# Side-chain choices in a minibinder against an IrrE N-terminal-like domain-containing protein

Target sequence: MNIQSIDRSKWSEPTALGFSRGEVSAFASNIATKLGYAPGEALEPLVERLGGVIEYGDDMDQSESGSIRIFPGGFKIYISMDTSPLRDRFTTAHELGHYVLHYLYANQHRNANIQYLRAQRYGSGPAENEANWFAAAFLMPGDKFRAKFDEFKDSSNRDLRLADFFKVSQQAASIRAKSLSLE

Starting minibinder, 64 residues: MEEESILFIDGKEIEATIFLFEFRNEEEKILFAFDKDGNFYRVEAYKVKEGYKAVKAKIFKENR

Co-folded model of the target and the binder:
Amino acid sequence: MNIQSIDRSKWSEPTALGFSRGEVSAFASNIATKLGYAPGEALEPLVERLGGVIEYGDDMDQSESGSIRIFPGGFKIYISMDTSPLRDRFTTAHELGHYVLHYLYANQHRNANIQYLRAQRYGSGPAENEANWFAAAFLMPGDKFRAKFDEFKDSSNRDLRLADFFKVSQQAASIRAKSLSLE
Amino acid sequence: MEEESILFIDGKEIEATIFLFEFRNEEEKILFAFDKDGNFYRVEAYKVKEGYKAVKAKIFKENR
């Protein structure tokens, strides 16, 4: 199916599941483990395993750094050409959060009956919070993050080392440490 | 949630743990699963008496 031929009126927007940060984080860490994701790995192979593709270039409906379009049997994650590799990784994980939470989980466990889902980078609100929480915990699974935090805790550049190991920004690593009550 | 099941792929029976489903309709599903050896499966399947019969499958072997 050519994605461009799909009537826009068919596209649902993400609806929050109403999970807490802790609930999303535990779920995301569990999914990362089951997919065999190792910290710092490229995300494209995991996207491929899930039946998706990453396209570099803007979604025709927006000009921001990323979006996702999900349809029966597949999905496309759009990554803007004017971003950095670390931002691209977080954006990709964020869009995977929409796929796993707001499409797969919603259909499986909430009877959402969604066939076509579109999430725009521009959005805000509870569903976007859930996708951000998913991305953080997916890239920085709780058990592995605690272990590395403990390993680096006496280092003068702890946050830089955490960021480098997990391939996230220092800000993302710092936020993760706070969310896990490590500092 | 996780579901232990049997996947019928190319005439073989694979004992697998299904951890994600994508529903296309009441009869057709895409399953994301792993087996005891750590191999990952993405399977387009339909429900049968003892598990799921694959129409199409992608298998990602565990690296040692």

The target is an IrrE N-terminal-like domain-containing protein from Pseudomonadota, possibly one domain of it. The site is mostly helical, with hydrophobic side chains (I31, L35, L50, L104) alongside charged and polar ones (K34, R49, Y99, Y103, Q108). Loop residues G51, P72 and G73 also belong to it. The binder meets this surface mainly with side chains from its second through fifth strands.

All structures and binding effects here come from computation, and none has been measured. Each round makes one replacement in the working design, meaning the best sequence so far, and is judged against it.

## Round 1: F60T

Binder F60, on the fifth strand, rests against target R49. With threonine in its place, predicted binding is reduced. The variant cannot be placed reliably on the target, so its contacts are unknown. Losing a broad ring against the arginine may be costly in this starting sequence. F60 stays.

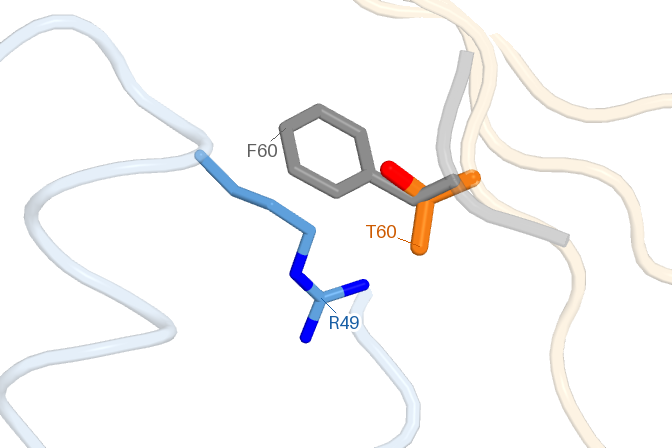
F60T beside target R49, with the old side chain in gray, the new one in orange and the target in blue. Each close-up shows one of several predicted models, with close polar atoms joined by dashes; some don't hold up in repeat predictions, and the text doesn't count them.

## Round 2: F23I

On the second strand, binder F23 only grazes target N107 and Q108. Replacing it with isoleucine improves predicted binding. I23 packs against Q108, so the compact side chain may fit where the ring does not, and its beta-branched shape generally suits strands. F23I joins the working design.

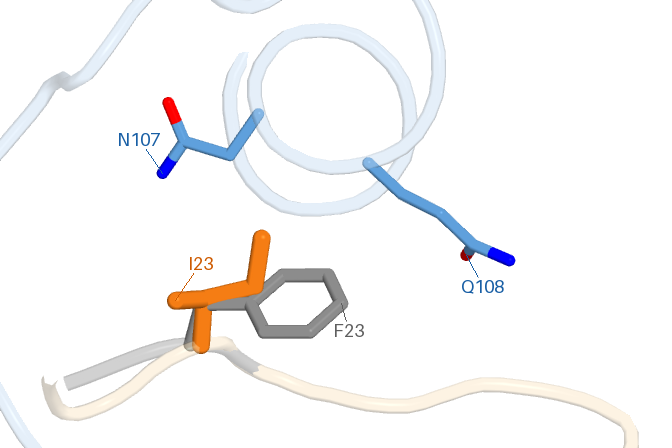
F23I with target N107 and Q108.

## Round 3: I30R

Binder I30, on the third strand, lies against target G73. Arginine here reduces predicted binding, and I30 is kept. No dependable pose emerges, but a contact with glycine means a close approach to the target's backbone, which may leave little room for a long, charged side chain.

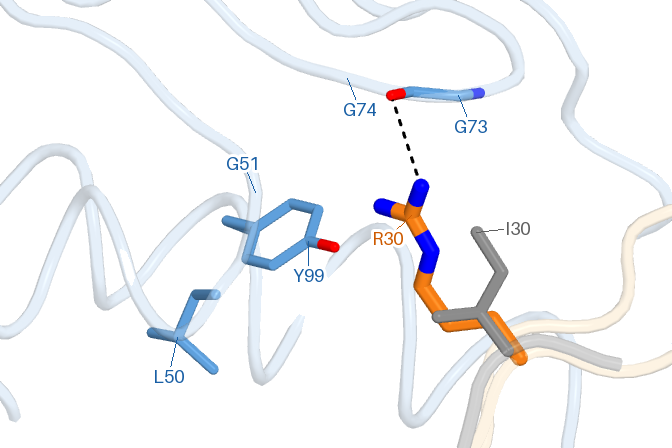
I30R among target L50, G51, G73, G74 and Y99.

## Round 4: F32R

This replacement puts arginine at binder F32, a third-strand residue in contact with target L50. Predicted binding is sharply reduced, so F32 remains. The new arrangement is uncertain. A likely explanation is that phenylalanine covers the leucine with a nonpolar face, whereas arginine brings a charge that is expensive to bury.

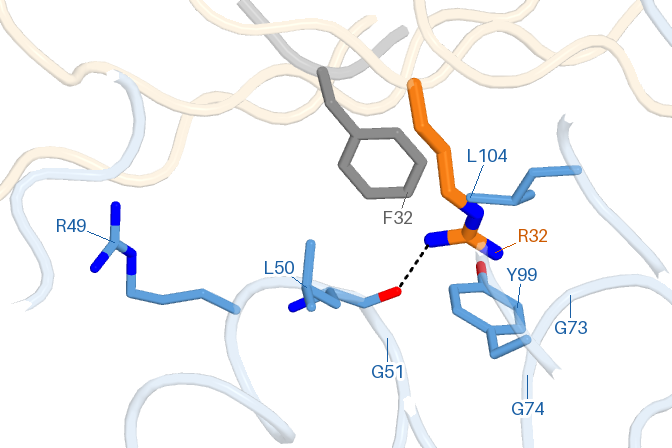
F32R and the target residues around it, including R49, L50, Y99 and L104.

## Round 5: E22T

From the second strand, binder E22 hydrogen-bonds to target Y103 and the backbone of G73, and packs against Y103 and L104. Threonine reduces predicted binding and is not adopted. Its contacts cannot be assigned with confidence, but it is probably too short to reach the glutamate's partners, even though it can form hydrogen bonds.

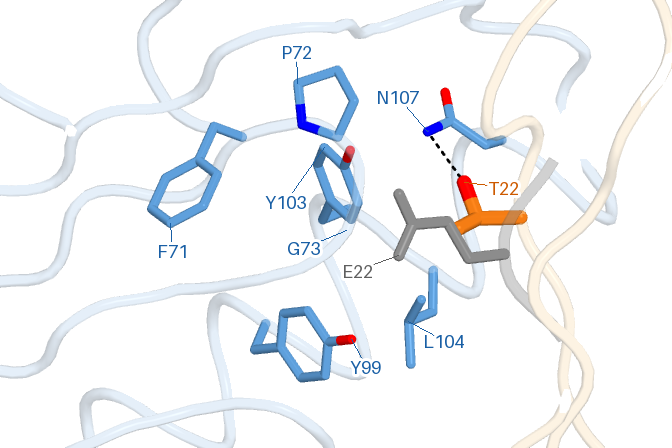
E22T near target residues including G73, Y99, Y103 and L104.

## Round 6: R24L

Binder R24 sits in a loop just past the second strand, in marginal contact with target P72 and G73. With leucine there, predicted binding is greatly improved. L24 settles against P72. Proline's ring is nonpolar, which plausibly makes it a better partner for leucine than for a flexible, charged arginine. R24L is carried forward with F23I.

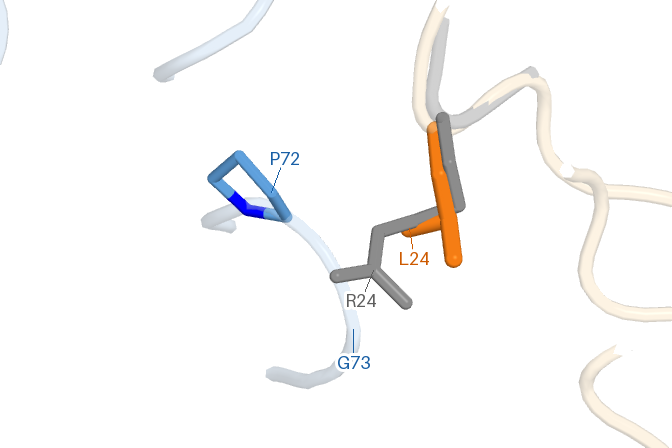
R24L next to target P72 and G73.

## Round 7: I30L

Binder I30, which touches target G73, is exchanged for its isomer leucine. Predicted binding is reduced, and isoleucine stays.

L30 still touches G73, but other contacts shift. Binder E22 gains contact with target P72, while binder R42 trades its hydrogen bond to the G73 backbone for bonds to the backbone of target E48 and R49. That rearrangement may be the cost. Taken with I30R, it suggests that isoleucine's particular shape matters.

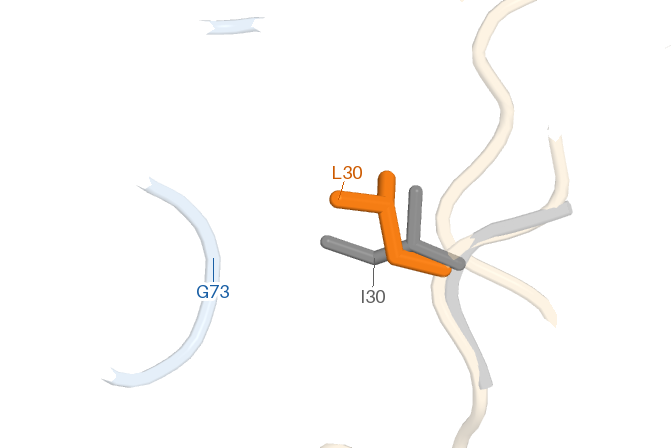
I30L beside target G73.

## Round 8: E2Y

In the binder's N-terminal loop, E2 lies against target K34 and forms a salt bridge with it. Switching to tyrosine reduces predicted binding. Y2 packs against both N30 and K34 of the target and hydrogen-bonds to each, yet these neutral contacts apparently do not make up for the lost charge pair. E2 is retained.

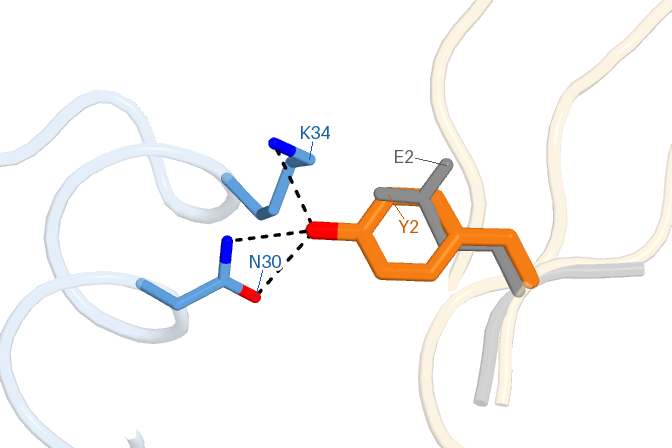
E2Y with target N30 and K34.

## Round 9: E22V

Valine now replaces binder E22, which bonds to target Y103 and the G73 backbone and also touches L104. The result is a large reduction in predicted binding, so E22 stays. There is no trustworthy pose to inspect. Valine is as short as threonine and lacks its hydroxyl, so the two results fit a need for both reach and polarity.

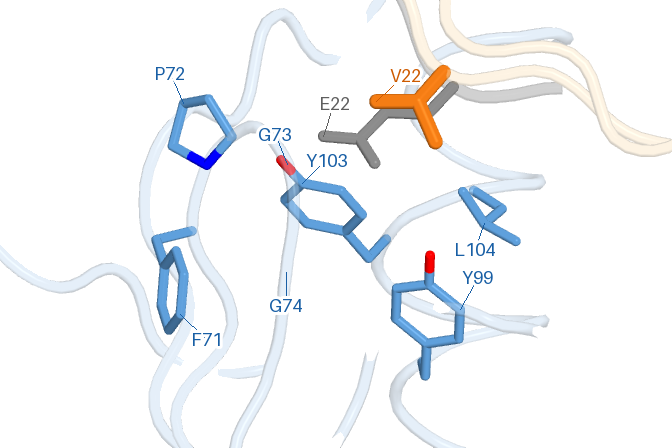
E22V amid target residues including P72, G73, Y99, Y103 and L104.

## Round 10: F60L

Binder F60, whose ring lies on target R49, becomes leucine. Predicted binding is strongly reduced, and the replacement is dropped. The variant's position on the target is unresolved, so contacts cannot explain the size of the loss. Hydrophobic character alone does not seem to be what this position needs.

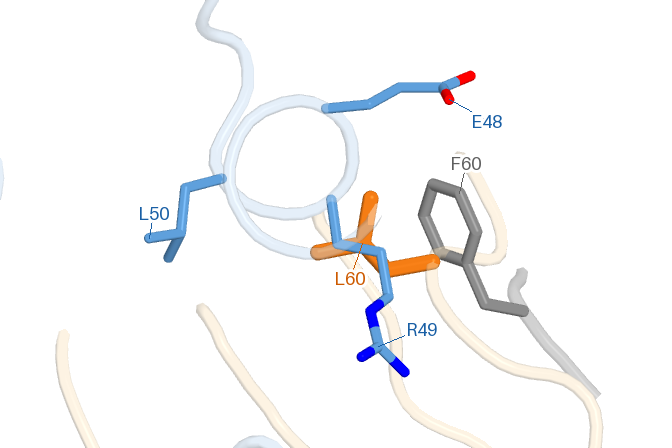
F60L laid onto the earlier design's pose, with target E48, R49 and L50.

## Round 11: F60T

Threonine again replaces binder F60 opposite target R49, this time with I23 and L24 present. Predicted binding is essentially unchanged, and the working design keeps F60.

T60 maintains the R49 contact, binder E62 gains a salt bridge to R49, and binder L20 reaches target V100. These additions may offset the missing ring. The contrast with round 1 shows that a replacement's effect can depend on the rest of the sequence.

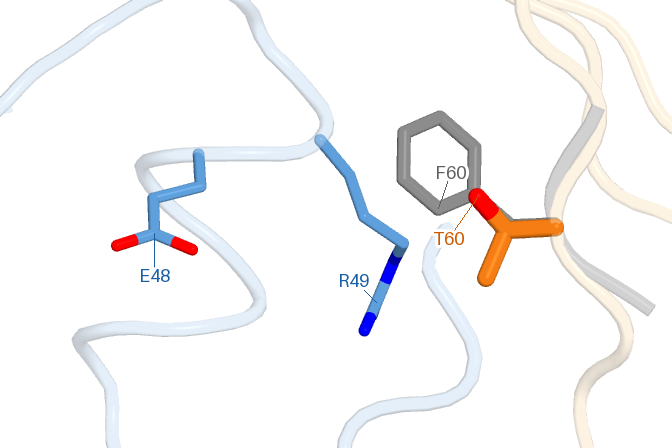
F60T near target E48 and R49.

## Round 12: L20R

Binder L20, on the second strand, nestles against target I31 and L104. Arginine in this spot reduces predicted binding severely, so L20 is kept. The modelling yields no reliable complex. As with F32R, the likely problem is a charge pushed into a hydrophobic patch.

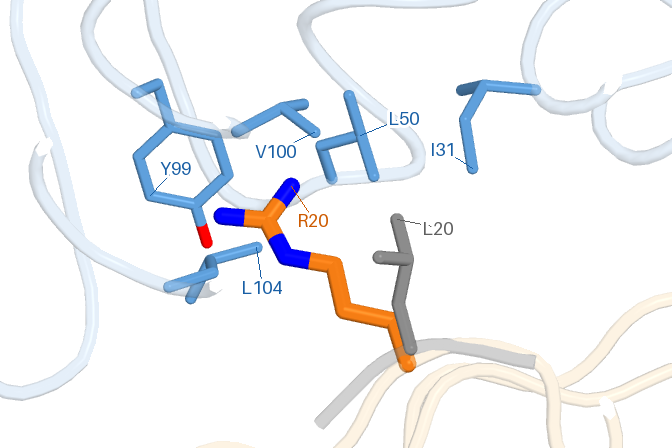
L20R laid onto the earlier design's pose, with target I31, L50, Y99, V100 and L104.

## Round 13: F21T

Binder F21, a second-strand residue touching target Q108, is changed to threonine. Predicted binding is improved, and F21T enters the working design.

T21 keeps the Q108 contact. Binder I23 is again seen against Q108, and binder L20 picks up target V100. Meanwhile, binder E22 loses its hydrogen bond to Y103 and binder I30 loses contact with G73. A small, polar side chain may suit the glutamine better and let the strand sit differently.

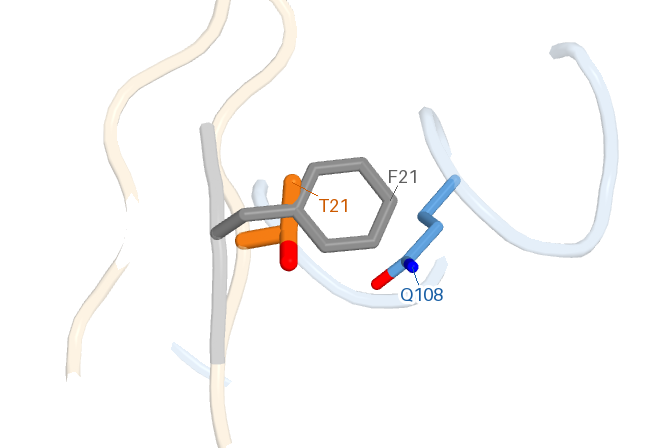
F21T beside target Q108.

## Round 14: F60T

With T21 now in place, binder F60 still leans on target R49 and is once more replaced by threonine. This leaves predicted binding about the same, and F60 stays.

T60 touches R49, binder E22 regains its bond to target Y103, and binder M1 loses contact with target F27 and Y105. These shifts may roughly cancel, and the ring again appears dispensable.

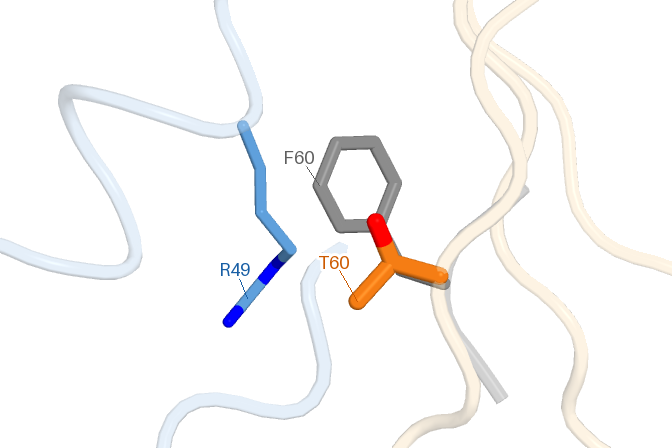
F60T with target R49.

## Round 15: R42K

Binder R42, on the fourth strand, packs against target G51 and hydrogen-bonds to the G73 backbone. Its replacement is lysine, which carries the same charge. Predicted binding is greatly reduced, so R42 is retained.

K42 only brushes target R49, L50, G51 and G73, and the return of the bond from binder E22 to target Y103 does not compensate. Arginine's longer reach and flat guanidinium group probably engage the backbone in a way lysine cannot.

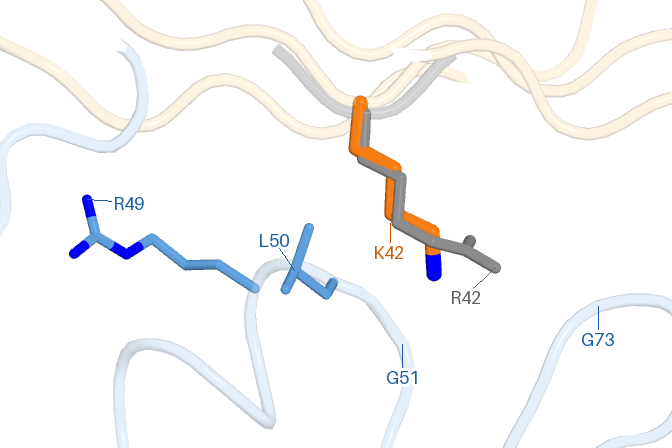
R42K among target R49, L50, G51 and G73.

## The resulting design and what the target wants

The best design overall is: MEEESILFIDGKEIEATIFLTEILNEEEKILFAFDKDGNFYRVEAYKVKEGYKAVKAKIFKENR

It carries F21T, F23I and R24L. Its predicted binding is greatly improved over the start, and its interface is modelled with confidence.

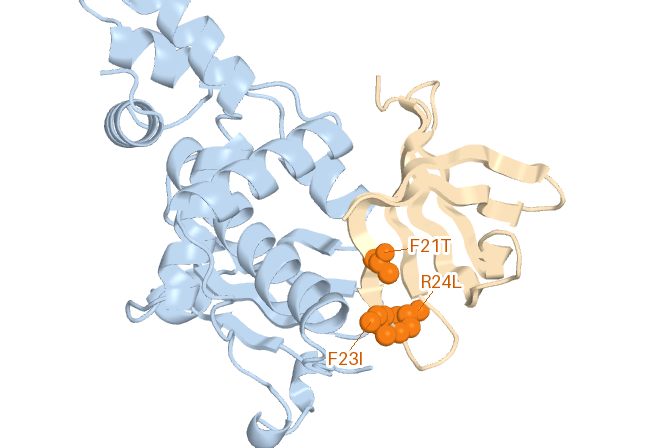
The whole final complex, with the target in pale blue, the binder in pale orange and side chains that differ from the start as orange spheres.

The predictions favor nonpolar side chains over the target's nonpolar patches: binder L20 on I31, V100 and L104, binder F32 on L50, and binder L24 on P72. Arginine fares much worse at each of these positions. Facing target Q108, the compact, beta-branched T21 and I23 are preferred to phenylalanine. At binder position 30, isoleucine is favored over both leucine and arginine, although its G73 contact is absent from the final model.

At the polar contacts, the predictions favor long, charged side chains. Binder E22 and R42 both hydrogen-bond to the target's G73 backbone, and binder E2 pairs with target K34. The replacements to avoid are threonine or valine at 22, lysine at 42 and tyrosine at 2.

Opposite target R49, binder position 60 accepts phenylalanine, or threonine once I23 and L24 are present, while leucine is strongly disfavored. Binder M1 also touches target F27 and Y105, and binder F19, F34 and F40 together cover target K34, L35 and R49. None of those positions is varied here, so their preferences remain open.